Biochemist: The target is a FabA-like protein from Cocleimonas. What site does our 63-residue minibinder face?

Target sequence: MTGMNQIISAEELNQQYPEKDKWPTFSAYETPSILPTDNSYDVICDIPANLSYFKGHFPDQAVLPGVVQINWANDLAKRIFKYEEFRGVNSLKFNTMILPETKVILSLTLSPKKHTVKFRYTSITEDDSMTEEKDEILFSSGIFVFSEAK

Starting binder: MSFFSNFFLALFFGGIPLEESDEEELDIMYESLEDDFGKNKVLKKLIEKGYKKYKKEIKKLKQ

Co-folded model of the target and the binder:
Amino acid sequence: MTGMNQIISAEELNQQYPEKDKWPTFSAYETPSILPTDNSYDVICDIPANLSYFKGHFPDQAVLPGVVQINWANDLAKRIFKYEEFRGVNSLKFNTMILPETKVILSLTLSPKKHTVKFRYTSITEDDSMTEEKDEILFSSGIFVFSEAK
Amino acid sequence: MSFFSNFFLALFFGGIPLEESDEEELDIMYESLEDDFGKNKVLKKLIEKGYKKYKKEIKKLKQ
């Protein structure tokens, strides 16, 4: 049996998406355990101010377009979960603007039986105390629907 | 323009519009997003739907 349990690292993602005016810089969110889950993937996205998507309009209030957020999440989901046909997006929510120089967590969750991937962009929360209190910001979320090739 | 009905469109297209006079800049942004993402059939439909909704809301304010 070939080693099919490989994890796509943040460094590998940066090599696959070298256009730094179109893609964020990826960093590991957590050190992977010995066995990562097959159905979820989390990565930190560092969103630099020099993305081409911030040019032009309203220079004192640049915002990452929601369509870019969808494109990044779907392209990663296709690479990570190896699905072939992106059919649609359901349950889109854009709650909070993503601004230049922000670090966000992109979380992807596969539901194999439903043929869906849920994406979430959230703030980075620090758990540096014994309390379980977290102050998470949801930037956006949605559900990709996919199918196998005909 | 209704503040709440356009909040989704502003976030989807990247923050705008503040006034009716910004319609031309929104049209330019729509064309830029179509150029970048129009080959993806799902994204193209989402962009078109959002743009049509936004134009409809601006039309109500201009009446």
């Amino acid at each position: 049996m070939t080693g099919m349990n490989q994890i796509i690292s943040a460094e590998e993602l940066n090599q696959q998406y070298p256009e730094k005016d179109k893609w964020p810089t990826f960093s590991a969110y957590e050190t992977p355990s010995i066995l990562p889950t097959d159905n979820s993937y989390d990565v930190i996205c560092d969103i630099p101010a020099n993305l081409s998507y911030f040019k032009g309009h309203f220079p004192d209030q640049a915002v990452l377009p929601g369509v870019v957020q969808i494109n990044w999440a779907n392209d990663l989901a296709k690479r990570i979960f190896k699905y072939e046909e992106f059919r649609g997006v359901n349950s889109l929510k854009f709650n909070t603007m993503i601004l230049p120089e922000t670090k966000v967590i992109l979380s992807l969750t596969l539901s194999p039986k439903k043929h869906t991937v849920k994406f979430r962009y959230t703030s980075i929360t620090e758990d540096d105390s014994m309390t379980e209190e977290k102050d998470e910001i949801l930037f956006s979320s949605g559900i990709f629907v996919f199918s196998e090739a005909k | 323009m209704s503040f709440f009905s356009n909040f989704f469109l502003a976030l989807f297209f990247g923050g705008i519009p503040l006034e009716e006079s910004d319609e031309e800049e929104l049209d330019i942004m729509y064309e830029s997003l179509e150029d970048d993402f129009g080959k993806n059939k799902v994204l193209k439909k989402l962009i078109e739907k959002g743009y049509k909704k936004y134009k409809k809301e601006i039309k109500k304010l201009k009446q």

Structural biologist: A largely hydrophobic surface, with Y53, G66, V67, I70 and N71 in helices, F86 and F94 in strands, and K22 and M97 in loops. All three binder helices touch it. The structures, and every verdict on whether a change helps, harms or preserves binding, are computed rather than measured.

Biochemist: With the starting binder as the reference, what do E25L and D36E do?

Structural biologist: In helix 2, E25 rests against target H57, and D36 forms a salt bridge with target K22. Predicted binding is essentially unchanged, so the reference stays. L25 meets target F58, while E36 keeps the bridge and hydrogen-bonds to target Y53. Either acid seems to fit at 36.

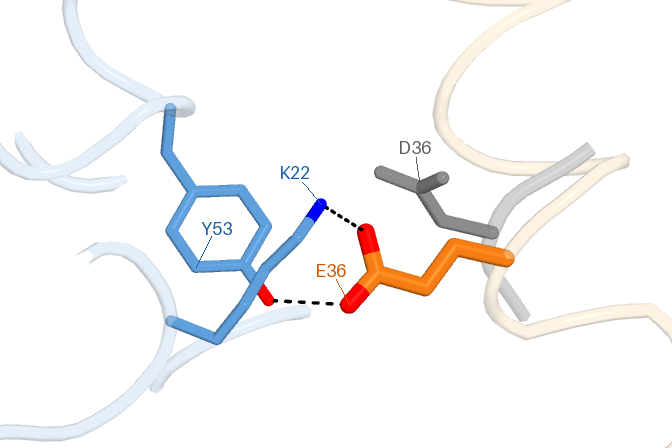
D36E beside target K22 and Y53, with the old side chain gray, the new one orange and target residues blue. Each close-up shows one of several predicted models, with close polar atoms joined by dashes; the text counts only contacts that most of the models share.

Biochemist: How about F12I, G14W and E25T?

Structural biologist: F12, in helix 1, lies against target G66, V67 and F94, loop residue G14 grazes target V63 through P65, and E25 meets target H57. Predicted binding holds level, and the changes are not kept. I12 only brushes target P65 and T25 has no lasting contact, but W14 settles on target V63, perhaps offsetting those losses.

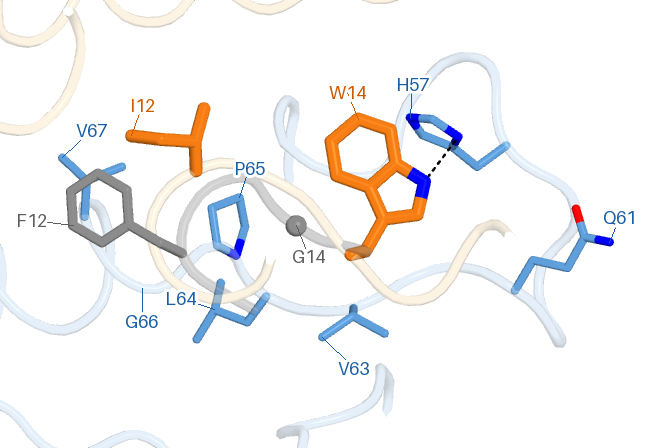
F12I and G14W with target H57, Q61 and V63 through V67.

Biochemist: And F12E with I16L?

Structural biologist: F12 covers that same hydrophobic patch, while loop residue I16 has no regular partner. This candidate is predicted to diminish binding. E12 hardly reaches target F94, L16 stays free, and the binder shifts, losing the backbone hydrogen bond from its L11 to target G66. A charge probably suits this patch poorly.

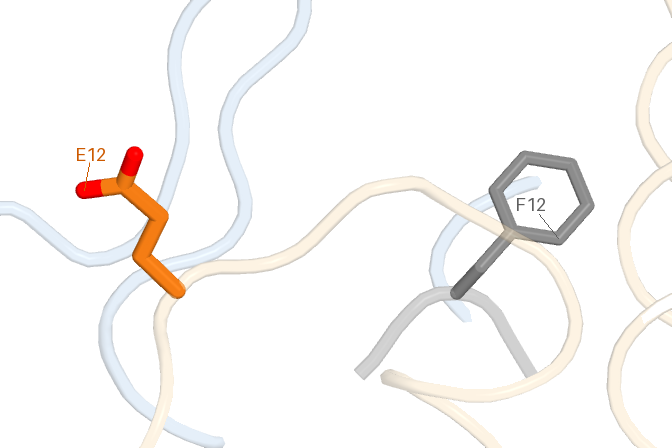
F12E, with the old binder laid onto the new pose.

Biochemist: What happens with F7I, I28K and S32I?

Structural biologist: F7, in helix 1, skims target F94; I28 and S32, in helix 2, make no consistent contact. Together the changes are predicted to boost binding, and this becomes the reference. Of the new residues, only I32 engages, against target Y53. Binder F8, M29 and L33 also gain contacts with target L92, P65 and Y53, respectively. Covering the tyrosine ring with a nonpolar side chain plausibly helps, though no change is isolated.

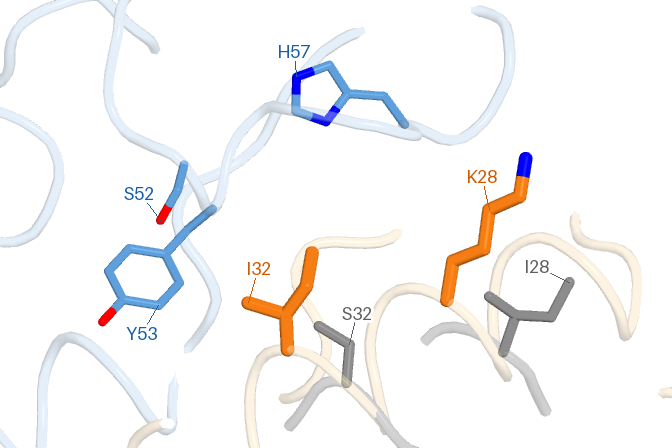
S32I and I28K with target S52, Y53 and H57.

Biochemist: From there, what about E25N and L43K?

Structural biologist: E25 now touches target F58, and L43, in helix 3, nestles among target I70, N71 and F86. The pair is predicted to diminish binding. N25 grazes target G56, while K43 hydrogen-bonds to N71 and forms a salt bridge with target D75. However, binder F8 leaves target L92 and F94, and binder L11 leaves target M97. The new polar bonds may not repay the lost hydrophobic packing.

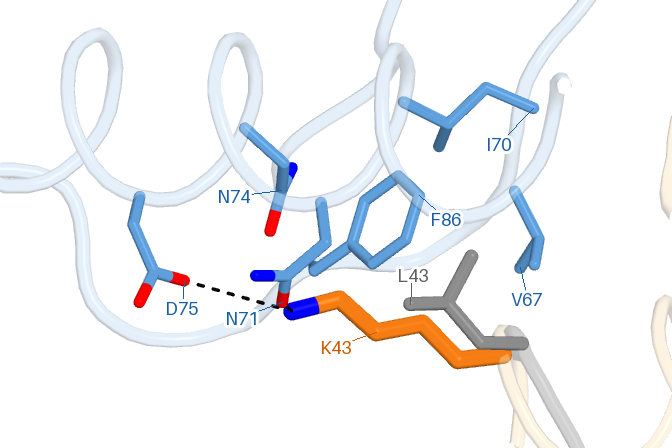
L43K among target I70, N71, N74, D75 and F86.

Biochemist: Suppose the changes are F3Y and F12L?

Structural biologist: F3, in a loop, has no steady partner. F12 contacts target V67 and F94, and in this reference its backbone hydrogen-bonds to target G66 and V67. The changes are predicted to boost binding, giving a new reference. Y3 remains free and L12 keeps the same interactions, so leucine appears to fit, but the contacts don't explain the gain.

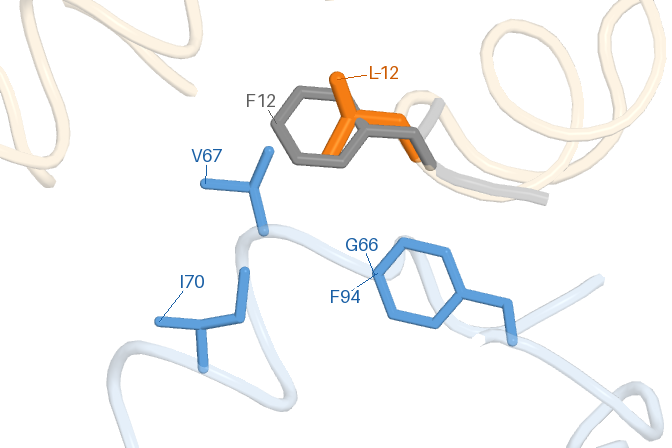
F12L with target G66, V67, I70 and F94.

Biochemist: What do E25Y and D36Y give?

Structural biologist: E25 only skims target F58 here, whereas D36 has a salt bridge to target K22 and a hydrogen bond to target Y53. This candidate is predicted to diminish binding sharply. Y36 lies against target K22, S52 and Y53 without either bond, and Y25 brushes target G56 and H57. The binder shifts, and its F8 and L11 lose packing. Removing the acid is a likely contributor.

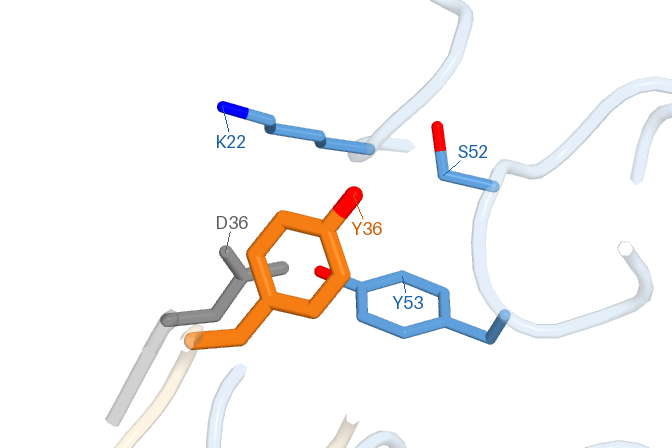
D36Y beside target K22, S52 and Y53.

Biochemist: And F13H, V42I and I47M?

Structural biologist: F13, in helix 1, grazes target P65. In helix 3, V42 sits on target F86, R87 and G88, and I47 on target V67. The prediction is diminished binding. H13 brushes target V63, and I42 and M47 keep the old partners, yet the binder moves and its F8 and L11 again lose packing. Perhaps the bulkier or longer side chains alter how helix 3 sits.

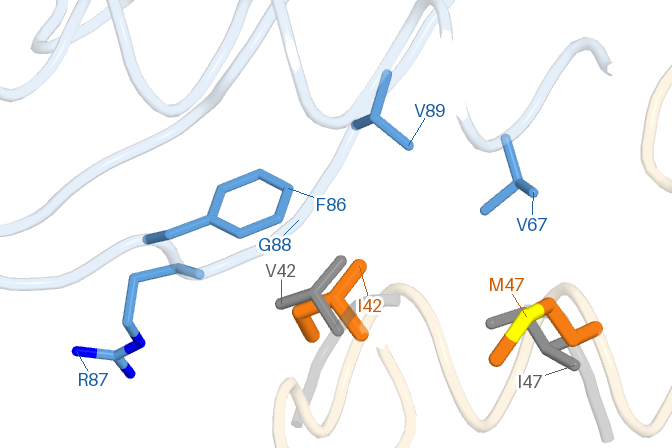
V42I and I47M with target V67 and F86 through V89.

Biochemist: How does F8Q with L43I fare?

Structural biologist: F8, in helix 1, covers target L92 and F94; L43 meets target I70, N71 and F86. These changes are predicted to diminish binding. Q8 still touches F94 and hydrogen-bonds to its backbone but loses L92, while I43 retains its neighbours. The aromatic ring probably covers that patch better, although isoleucine's different branching could also matter.

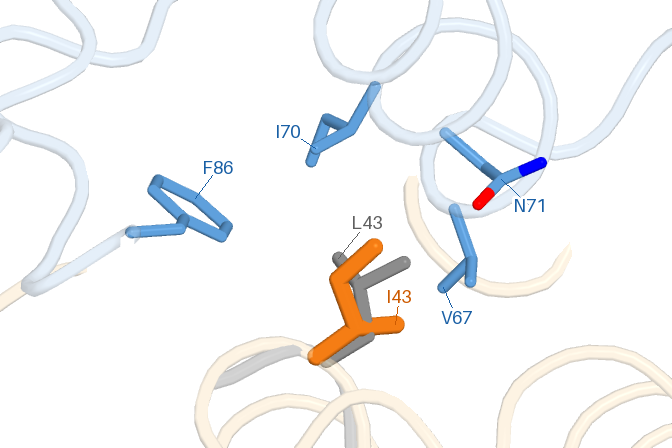
L43I among target V67, I70, N71 and F86.

Biochemist: What about L11Y, L12Q and D36E?

Structural biologist: Both helix 1 leucines make backbone hydrogen bonds to target G66 and between them cover target V67, F94 and M97. D36 holds target K22 and Y53. Binding is predicted to diminish greatly. In a shifted pose, Y11 lies against target V67, I70 and F94, Q12 scarcely makes contact, and their backbone bonds are gone. E36 keeps its bonds and was tolerated earlier, which points to the leucine replacements.

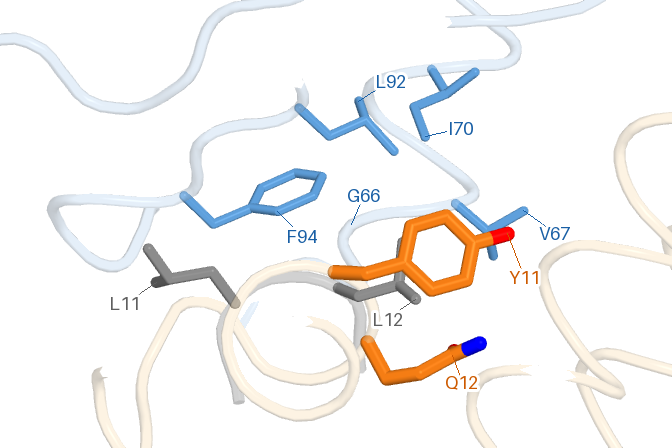
L11Y and L12Q with target G66, V67, I70 and F94, the old binder laid onto the new pose.

Biochemist: And A10G with I16K?

Structural biologist: A10, in helix 1, has no stable contact, and I16 just reaches target H57. This pair is predicted to diminish binding. G10 remains free and K16 skims target F58, so the contacts say little. Glycine's flexibility might destabilize the helix.

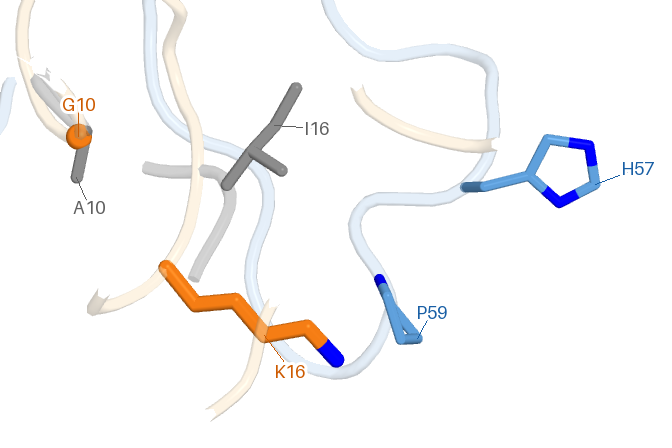
I16K and A10G with target H57 and P59.

Biochemist: What if I16K comes with D22T and L61A?

Structural biologist: I16 grazes target H57, while D22, in a loop, and L61, in helix 3, have no regular partners. The combination is predicted to boost binding and becomes the reference. K16 now rests against target Q61, a polar neighbour that may suit it; T22 and A61 stay unengaged. Since I16K also appears in the previous candidate, the accompanying changes evidently matter.

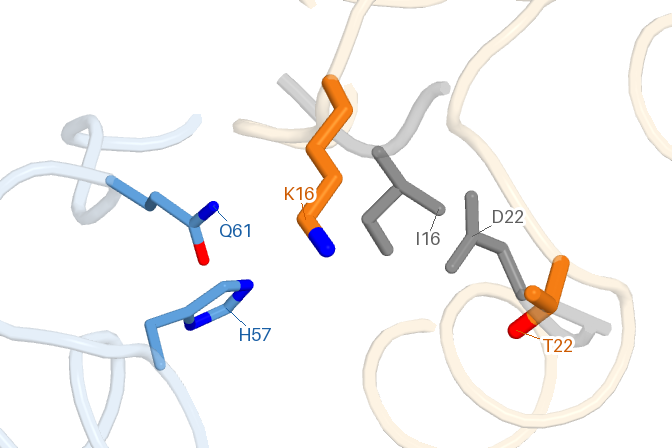
I16K and D22T with target H57 and Q61.

Biochemist: How do D36V and I47L compare with that?

Structural biologist: D36 bonds to target K22 and Y53, and I47 touches target V67. The changes are predicted to diminish binding substantially. L47 keeps its partner, but V36 merely brushes Y53, and binder I32 loses that ring too. As with tyrosine at 36, the missing carboxylate is the likeliest cause.

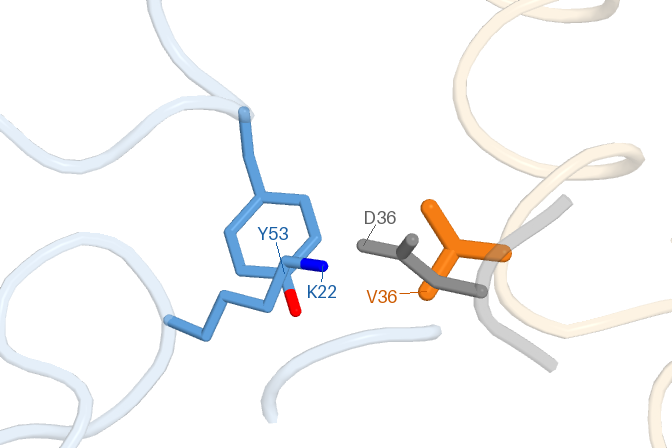
D36V beside target K22 and Y53.

Biochemist: What comes of L33R, L43E and L46R?

Structural biologist: L33, in helix 2, contacts target Y53 and V67. In helix 3, L43 meets target I70, N71 and F86, and L46 skims target I70 and L92. This candidate is predicted to diminish binding severely. No reliable pose emerges, so new contacts can't be assigned. Three charges probably disrupt the binder's hydrophobic face.

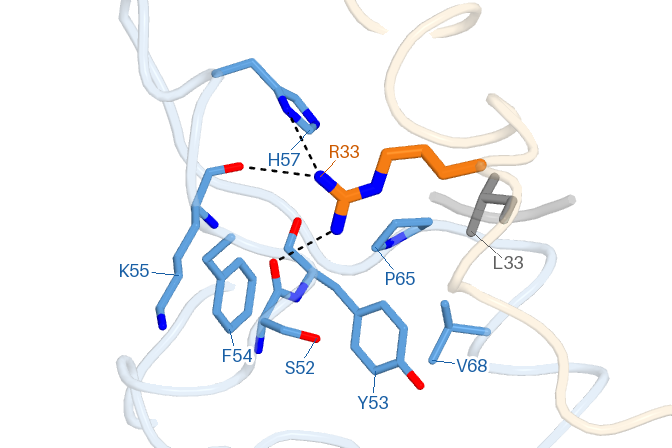
L33R with target Y53, H57, P65 and V68.

Biochemist: And L11S, L12I and V42A?

Structural biologist: The leucines cover target V67, F94 and M97, and V42 spans target F86 through G88. The prediction is greatly diminished binding. S11 loses M97, I12 loses F94 and its backbone bond to V67, and A42 retains only F86. Thinner packing on both patches probably adds up.

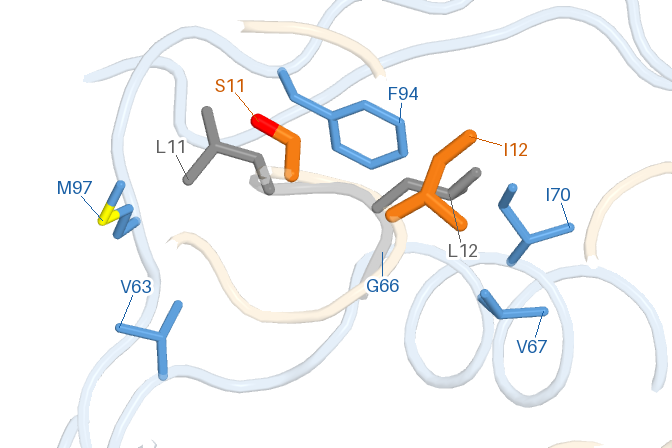
L12I and L11S with target G66, V67, F94 and M97.

Biochemist: What about L11M, N40L and L43A?

Structural biologist: L11 touches target F94 and M97, loop residue N40 leans on target F86, and L43 meets target I70, N71 and F86. Together they are predicted to diminish binding steeply. M11 keeps the old contacts and adds target T96, L40 moves to N71, and A43 hardly reaches F86. The gap left by alanine seems a likely cause, though the other changes may contribute.

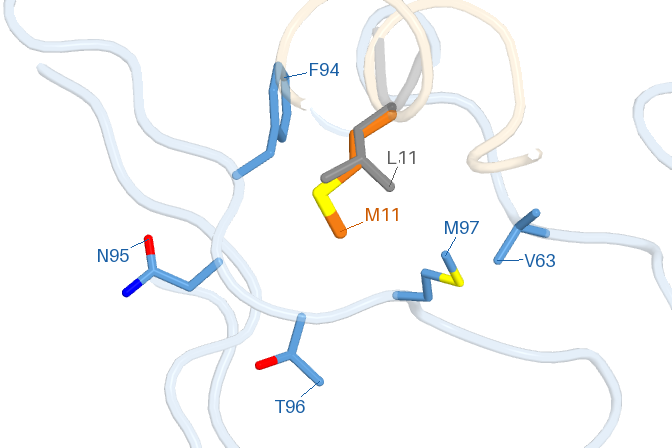
L11M with target F94, T96 and M97.

Biochemist: Which design is best overall?

Structural biologist: The reference carrying F3Y, F7I, F12L, I16K, D22T, I28K, S32I and L61A. Together these are predicted to boost binding greatly over the start, with a confidently modelled interface.

Final binder: MSYFSNIFLALLFGGKPLEESTEEELDKMYEILEDDFGKNKVLKKLIEKGYKKYKKEIKKAKQ

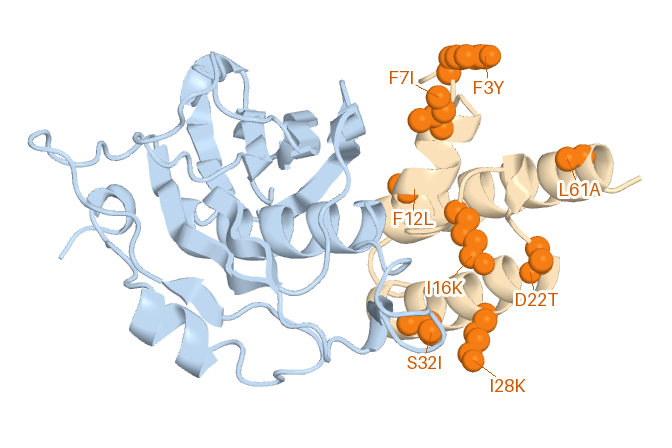
The final complex, with the target pale blue, the binder pale orange and side chains that differ from the start as orange spheres.

Biochemist: So what does this target want from a binder?

Structural biologist: The predictions favor a closely fitted hydrophobic face, though grouped changes make each position's role an inference. Binder F8, L11 and L12 cover target V67, L92, F94 and M97, with backbone hydrogen bonds to target G66 and V67. Nonpolar I32, L33 and F37 on the binder gather around target Y53, while binder V42, L43 and I47 cover target F86, I70 and V67. Binder position 36 favors an acid, aspartate or glutamate, to pair with target K22 and Y53, and lysine at 16 can reach target Q61.

They disfavor removing that acid, putting polar or charged residues on the hydrophobic face, or shrinking its side chains. Even conservative changes at 42, 43 and 47 in helix 3 warrant caution, as does glycine within helix 1.